The target is the P27 family phage terminase small subunit from Rhodobacterales.

Target sequence: MVPLAEDGAQLHNLEERARVRLDEIRPEGLTGQLRWTFDRLALPLCHPTVDRLKPSNVFMFRQLCAAVVRHDRLTLELEELGETYESQTRNGKQIKARPEVAQLNETFRQIRALANDFGMTPAAERGLSSGGQMGFSFPDPNSPEGYLT

Starting minibinder sequence: SRADNILAVAAILLALAQNSGPEARKFVKKQLKEAVKELEEILKKSKGLSPEKRAFFENGLKEFESFLAEDDDDQ

The two are predicted to dock like this:
């Protein structure tokens, strides 16, 4: 039996173990915004009571973080450029969607699917398994449409 | 932008906290509080932000802050 000196000391120990685990499992080569995003999302998964980030799945988790960063970049690009452009056709000019719109939508789908694998989506998106009420929908943080639903 | 990235991270942390047990939830809430503080600081410094974008971020902050306040009351 290990004597417990303080509950606060024990909680600090678990948080420090999470930080140590994060450093051990972080893939090499993460820098900038991707590193920041990875560390912020991975740290709680490294908490001993969660222990959900493993060598077997950390590559997929990195892909979730990369998708978040890519979604942010595409959102900014579309805010600057607009979602449409004029294209010359045989019948004159047409308004077409920029390719980045499709990329943004695909990236959001990737985020949702990957986040779900790590328990990082709202229960409402998994509604069939919850059995309870859910007052929060997973928003698209880079789109006003996400907040309307 | 930096604010959009932080908002996305905060939303994902909120969902994780809602799916977590008591000890992990407290730790996730610490990470969420840090993200909320960073977002608030950016919004204070942003002078050219459109009213629509500002409202978008502020609505997100209200949701995060409401969740953070619930757990403090319950604990």
């Amino acid at each position: 039996m290990v004597p417990l000196a303080e509950d606060g000391a024990q909680l600090h120990n678990l948080e420090e173990r999470a930080r140590v685990r994060l450093d051990e499992i972080r893939p090499e080569g993460l820098t900038g915004q991707l590193r920041w995003t990875f560390d912020r999302l991975a740290l709680p998964l490294c908490h001993p009571t969660v222990d959900r980030l493993k060598p077997s799945n950390v590559f997929m988790f990195r892909q979730l973080c990369a998708a978040v960063v890519r979604h942010d970049r595409l959102t900014l690009e579309l805010e600057e450029l607009g979602e449409t452009y004029e294209s010359q056709t045989r019948n004159g000019k047409q308004i077409k969607a920029r390719p980045e719109v499709a990329q943004l939508n695909e990236t959001f789908r990737q985020i949702r699917a990957l986040a779900n694998d790590f328990g990082m989506t709202p229960a409402a998106e998994r509604g069939l398994s919850s059995g309870g009420q859910m007052g929060f929908s997973f928003p698209d943080p880079n789109s006003p449409e996400g907040y309307l639903t | 932008s930096r604010a959009d990235n932080i908002l996305a991270v905060a939303a994902i942390l909120l969902a994780l906290a809602q799916n977590s047990g008591p000890e992990a939830r407290k730790f996730v809430k610490k990470q969420l509080k840090e993200a909320v503080k960073e977002l608030e600081e950016i919004l204070k410094k942003s002078k050219g932000l459109s009213p629509e974008k500002r409202a978008f971020f502020e609505n997100g902050l209200k949701e995060f802050e409401s969740f953070l306040a619930e757990d403090d009351d319950d604990q």

Every structure and binding outcome we discuss is a computed prediction, and none has been measured.

## Step 1: Ala15His/Glu34Ser

We begin with Ala15His/Glu34Ser in the binder, and the predicted effect is negative. His15, on helix 1, meets the target's Met120, Thr121 and Pro122 just as alanine does, while position 34, on helix 2, still only grazes target Arg40. Binder Arg2 loses target Trp36, but we cannot blame either mutation individually. The starting design remains our baseline.

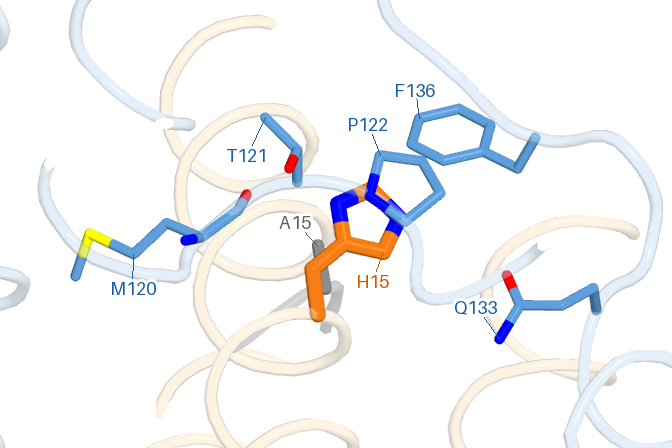
Ala15His beside target Met120, Thr121 and Pro122, with the old side chain gray, the new one orange and target residues blue. Throughout, dashed lines are the polar contacts of just the one model drawn; the text goes by what most predictions agree on, which may be fewer bonds.

## Step 2: Lys53Ala

Lys53Ala, on helix 3, is expected to reduce affinity, so it is dropped. Lysine forms a salt bridge with target Glu79, whereas alanine makes no lasting contact. That suggests the interaction is worth having.

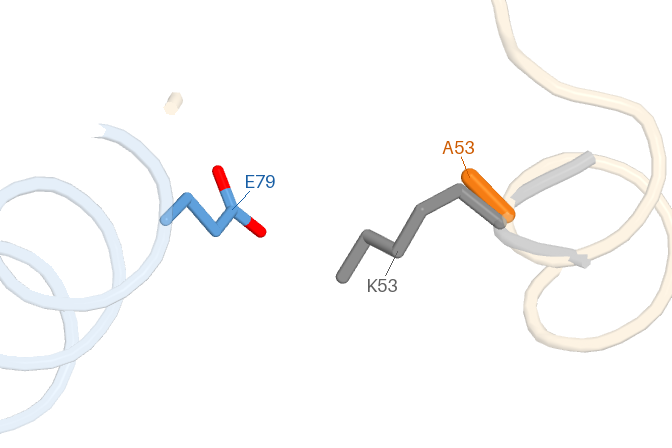
Lys53Ala with target Glu79.

## Step 3: Val9Met/Glu38Phe

Val9Met/Glu38Phe is predicted to be severely damaging and is discarded. On helix 1, valine rests against target Trp36 and Leu41; the longer methionine also reaches Thr37 and Arg40. On helix 2, phenylalanine trades the salt bridge with Arg40 for contact with Trp36. Binder Arg2 and Asn5 also lose packing. Crowding, the missing charge pair, or both could be responsible.

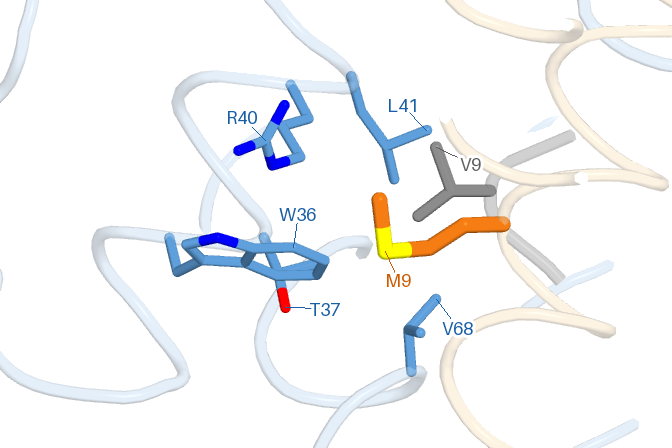
Val9Met among target Trp36, Thr37, Arg40 and Leu41.

## Step 4: Leu7Phe

Leu7Phe is predicted to be tolerated, with no gain, so the baseline stands. Neither side chain at this helix 1 position holds a contact with the target, which probably explains the indifference.

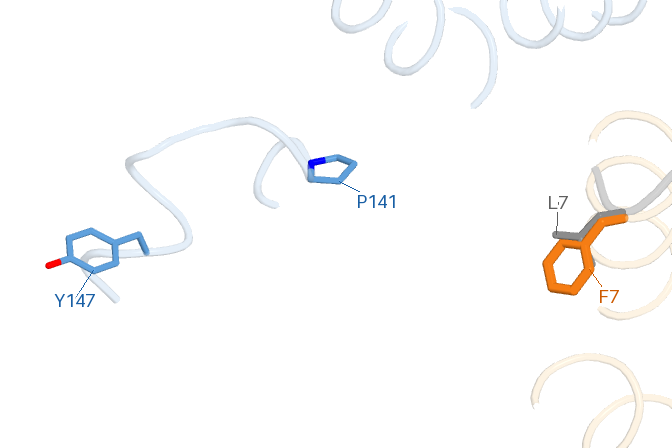
Leu7Phe with target Pro141 and Tyr147.

## Step 5: Glu23Arg/Glu38Arg

With Glu23Arg/Glu38Arg, the design is less likely to bind, by the model, and we leave it behind. Both mutations reverse a charge on helix 2. Position 23 loosens its contact with target Thr49, and position 38 loses its salt bridge with target Arg40, which plausibly repels another arginine. The pose shifts, separating binder Phe27 from target Ala18 and binder Val28 from target Pro44.

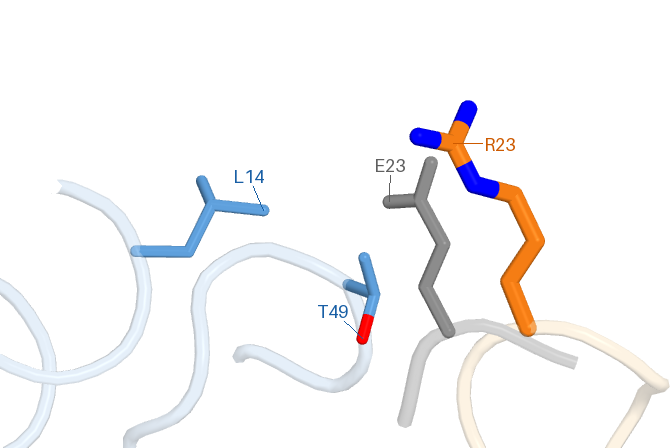
Glu23Arg with target Leu14 and Thr49.

## Step 6: Lys30Tyr

The predicted effect of Lys30Tyr is negative, so lysine stays. From helix 2, it lies along target Glu15 and forms a salt bridge with it. Uncharged tyrosine keeps neither interaction, the likely source of the cost. Binder Arg2 and Glu23 also lose their respective target partners, Trp36 and Thr49.

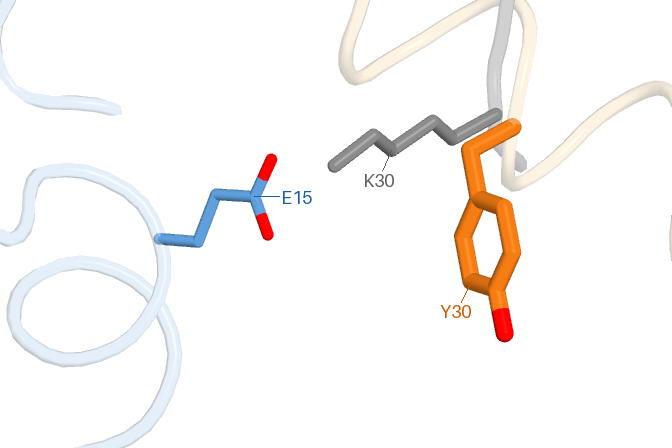
Lys30Tyr with target Glu15.

## Step 7: Glu23Asp/Ala35Glu

Glu23Asp/Ala35Glu, both on helix 2, is predicted to be damaging and is not kept. Glu35 gains a salt bridge with target Arg40, but the shorter Asp23 only brushes target His47 and Thr49. Meanwhile, binder Asn5 exchanges its hydrogen bond to target Gln33 for bonds to Arg40 and Asp72, and binder Ser1 loses its backbone bond to Asp72. A new salt bridge evidently does not guarantee a net gain.

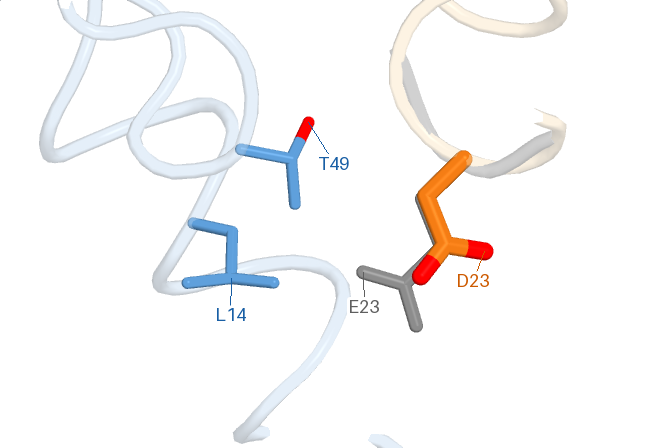
Glu23Asp with target Leu14 and Thr49.

## Step 8: Asn5His/Leu7Tyr

Asn5His/Leu7Tyr, on helix 1, leaves expected affinity about the same, and the baseline holds. Asn5 hydrogen-bonds with target Gln33, Thr37 and Asp72. Histidine keeps only the Thr37 bond but covers more surface, including target Trp36, Val68 and Val69, so packing may compensate for lost polar contacts. Tyr7 scarcely reaches target Ser137.

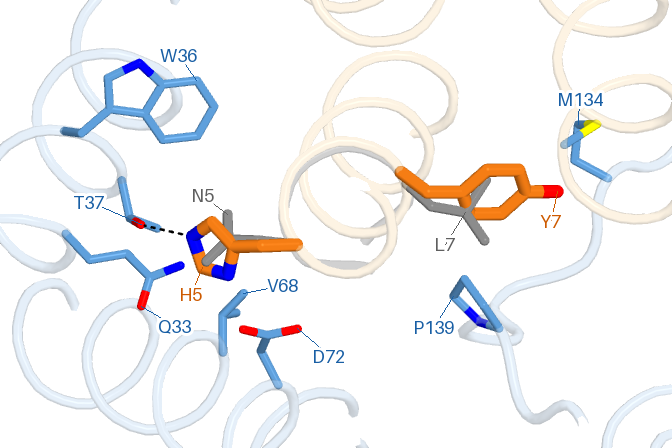
Asn5His/Leu7Tyr with target residues including Gln33, Trp36, Thr37, Val68 and Asp72.

## Step 9: Ala15Asn/Glu23Val

Ala15Asn/Glu23Val is predicted to be advantageous and becomes the baseline. Asn15 keeps alanine's contacts with the target loop from Met120 to Pro122 and adds a hydrogen bond to the Met120 backbone, a natural partner for an amide. Val23 sits against target Thr49, as glutamate does. Elsewhere, binder Asp4 moves away from the like-charged target Asp72, while binder Ser1 loses its bond to Asp72 and binder Gln31 leaves target Pro44. The new hydrogen bond is an appealing explanation, but neither mutation is tested alone.

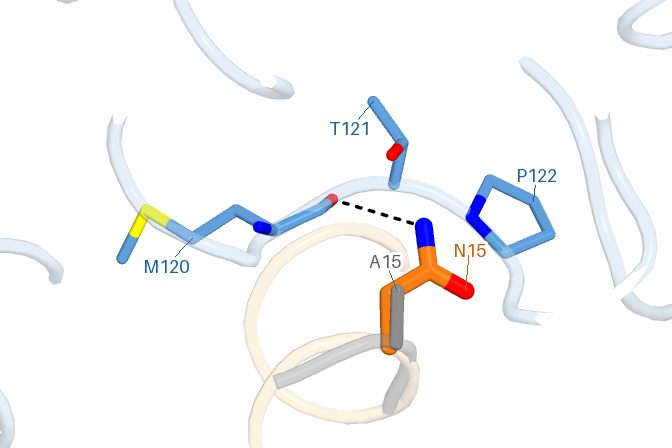
Ala15Asn with target Met120, Thr121 and Pro122.

## Step 10: Lys53His

On this new baseline, the predicted effect of Lys53His is neutral, and it is not adopted. Histidine replaces the salt bridge to target Glu79 with a hydrogen bond and close contact. Unlike alanine, it still engages the glutamate, which appears to be enough.

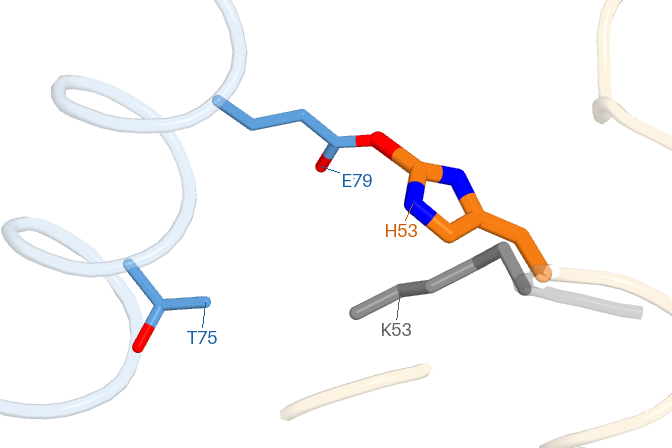
Lys53His with target Thr75 and Glu79.

## Step 11: Gly60Thr

By the model, Gly60Thr makes binding neither more nor less likely, so glycine stays. Neither residue engages the target consistently from this spot on helix 3. The peripheral contacts lost in step 9 return, with no apparent net consequence.

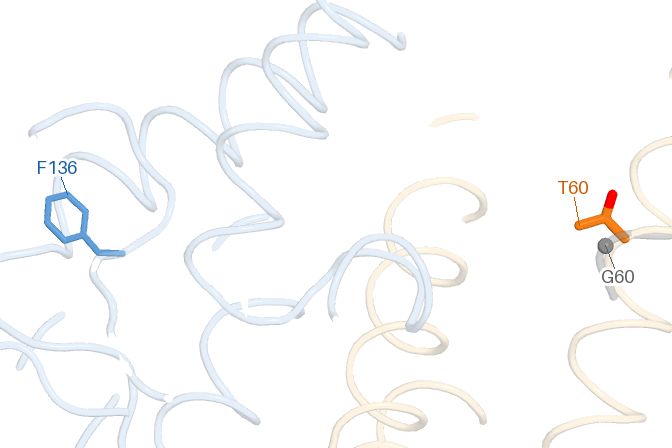
Gly60Thr with target Phe136.

## Step 12: Phe27Met/Glu63Pro

Phe27Met/Glu63Pro is expected to reduce affinity and is set aside. On helix 2, the Phe27 ring spans target Glu15, Ala18, Leu43, Pro44 and His47; methionine misses Pro44. Pro63 gains contact with target Phe136, while binder Asn5 loses its backbone bond to target Asp72. Losing the ring may matter, but proline could also distort helix 3, and we cannot separate the two.

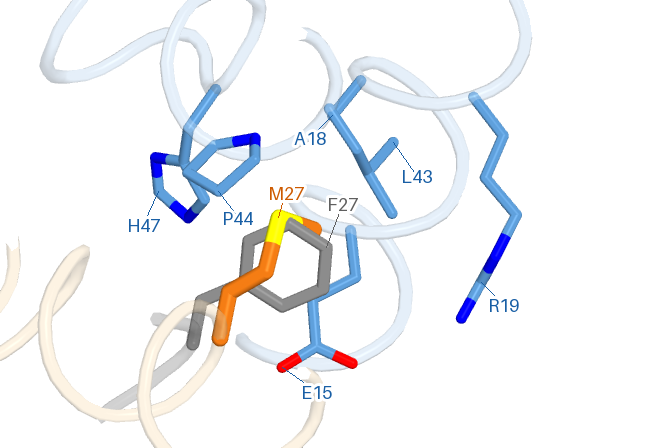
Phe27Met among target Glu15, Ala18, Leu43, Pro44 and His47.

## Step 13: Ile12Leu/Lys53Arg

Ile12Leu/Lys53Arg is predicted to be tolerated, without displacing the baseline. On helix 1, leucine nestles against target Leu41 and Met120 just as isoleucine does, and arginine preserves the salt bridge to target Glu79. Similar chemistry seems to do a similar job.

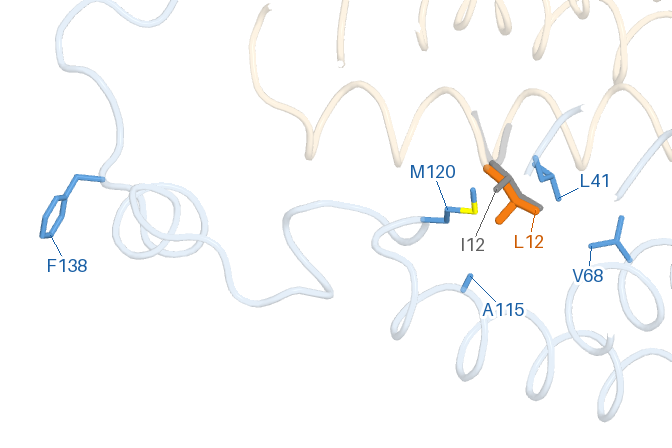
Ile12Leu with target residues including Leu41 and Met120.

## Step 14: Asp4Lys/Val9Met

For Asp4Lys/Val9Met, the predicted effect is strongly negative, and both are dropped. On helix 1, Lys4 turns a like-charge encounter with target Glu79 into a salt bridge and meets target Thr75, which looks favorable. Met9 again extends to target Thr37 and Arg40, and binder Asn5 loses its hydrogen bond to target Gln33. Since step 3 shares both Val9Met and a large decline, methionine is our main suspect, though it is never isolated.

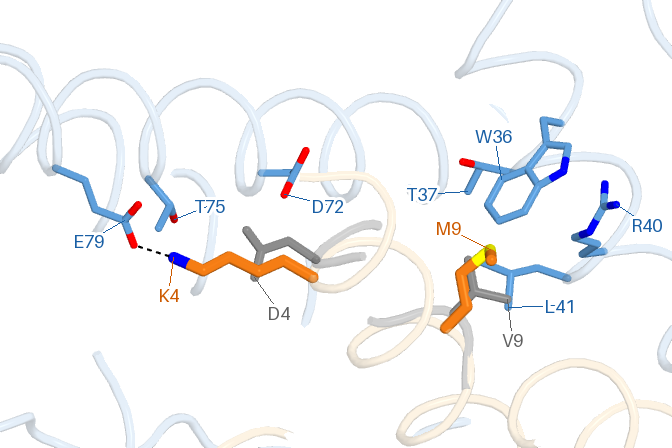
Asp4Lys/Val9Met with target Trp36, Thr37, Arg40, Leu41, Thr75 and Glu79.

## Step 15: Ser1Gln

Ser1Gln is expected to enhance affinity and joins the baseline. In the binder's N-terminal loop, serine only skims target Asp72 and Leu76, whereas the longer glutamine lies against target Trp36. Binder Arg2 now settles against Asp72 and Leu76, forming a salt bridge with the aspartate. Part of the benefit may therefore come through the neighboring residue.

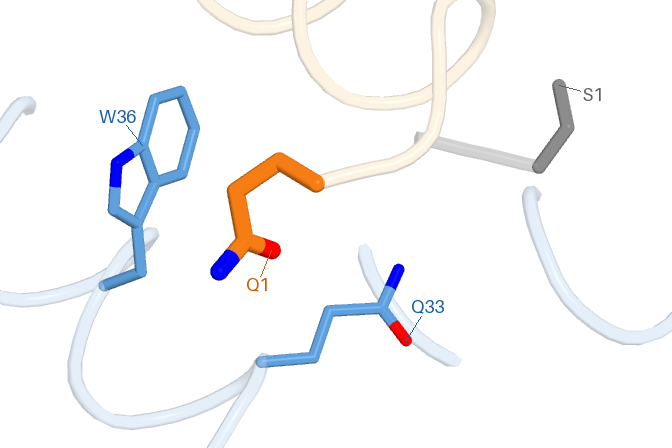
Ser1Gln with target Gln33 and Trp36, the old binder overlaid on the new pose.

## Step 16: Gln18Lys

Gln18Lys leaves predicted binding essentially unchanged and is not carried forward. Glutamine, on helix 1, has no stable target partner, and lysine makes only glancing contact with target Gly135. Notice that binder Asn15 loses its hydrogen bond and packing with target Met120 at no evident cost, a reason for caution about crediting that bond in step 9.

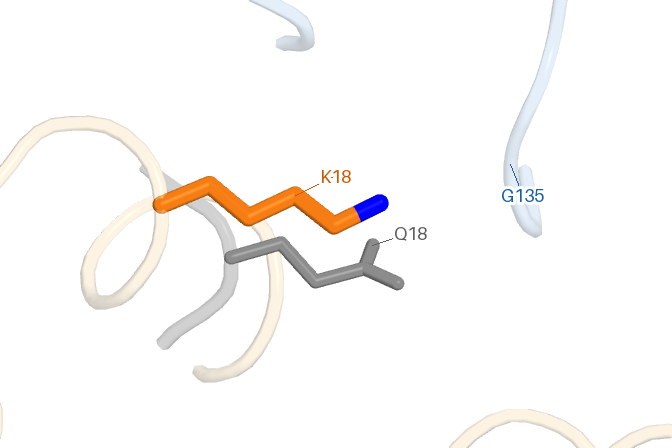
Gln18Lys with target Gly135.

## Step 17: Ala8Ile

With Ala8Ile, the design is about as likely to bind, by the model, so alanine remains. From helix 1, alanine hardly reaches target Val68, while isoleucine leans on both Val68 and His71. The contacts do not explain why this extra packing brings no gain.

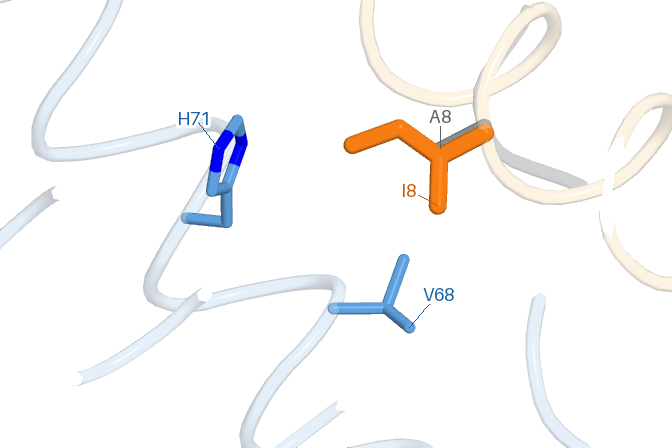
Ala8Ile with target Val68 and His71.

## What the predictions favor

The best design overall carries Ser1Gln/Ala15Asn/Glu23Val. By the model, it is more likely to bind than the starting design, and its interface is predicted with confidence.

Final sequence: QRADNILAVAAILLNLAQNSGPVARKFVKKQLKEAVKELEEILKKSKGLSPEKRAFFENGLKEFESFLAEDDDDQ

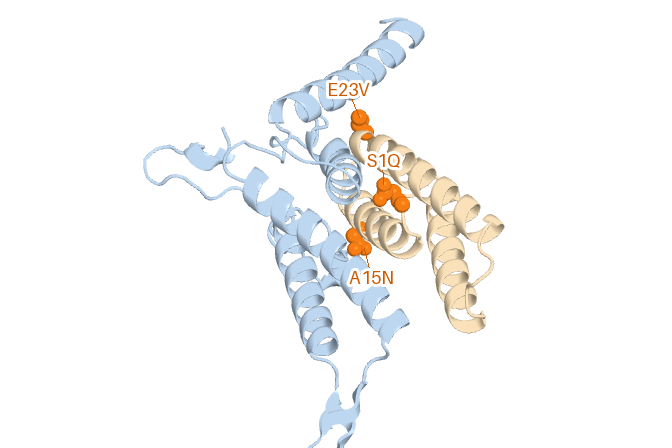
The final complex, with the target pale blue, the binder pale orange and the Ser1Gln/Ala15Asn/Glu23Val side chains as orange spheres.

So what does this target want? The modelled interface has a hydrophobic center: binder Ile6, Val9, Ile12, Leu13 and Leu16 cover target Trp36, Leu41, Pro44, Leu45 and Met120, with binder Phe27 and Val28 gathered around Pro44. Binder Asn5 and Asn19 add hydrogen bonds. Several of these positions are never varied, so their importance is inferred from contacts alone.

Around that center, the predictions favor complementary side chains on the binder: lysine at 30 for target Glu15, probably an acid at 38 for target Arg40, and lysine, arginine or histidine at 53 for target Glu79. They also favor Gln1 against target Trp36, with Arg2 paired to target Asp72, and the combination of Asn15 and Val23.

They argue against removing those charge partners and, most strongly, against designs with methionine at 9, where compact valine appears to fit. Replacing the ring at 27 while putting proline into helix 3 is also disfavored. Extra bulk at 7, 8 or 60 is tolerated, but brings no predicted gain in affinity.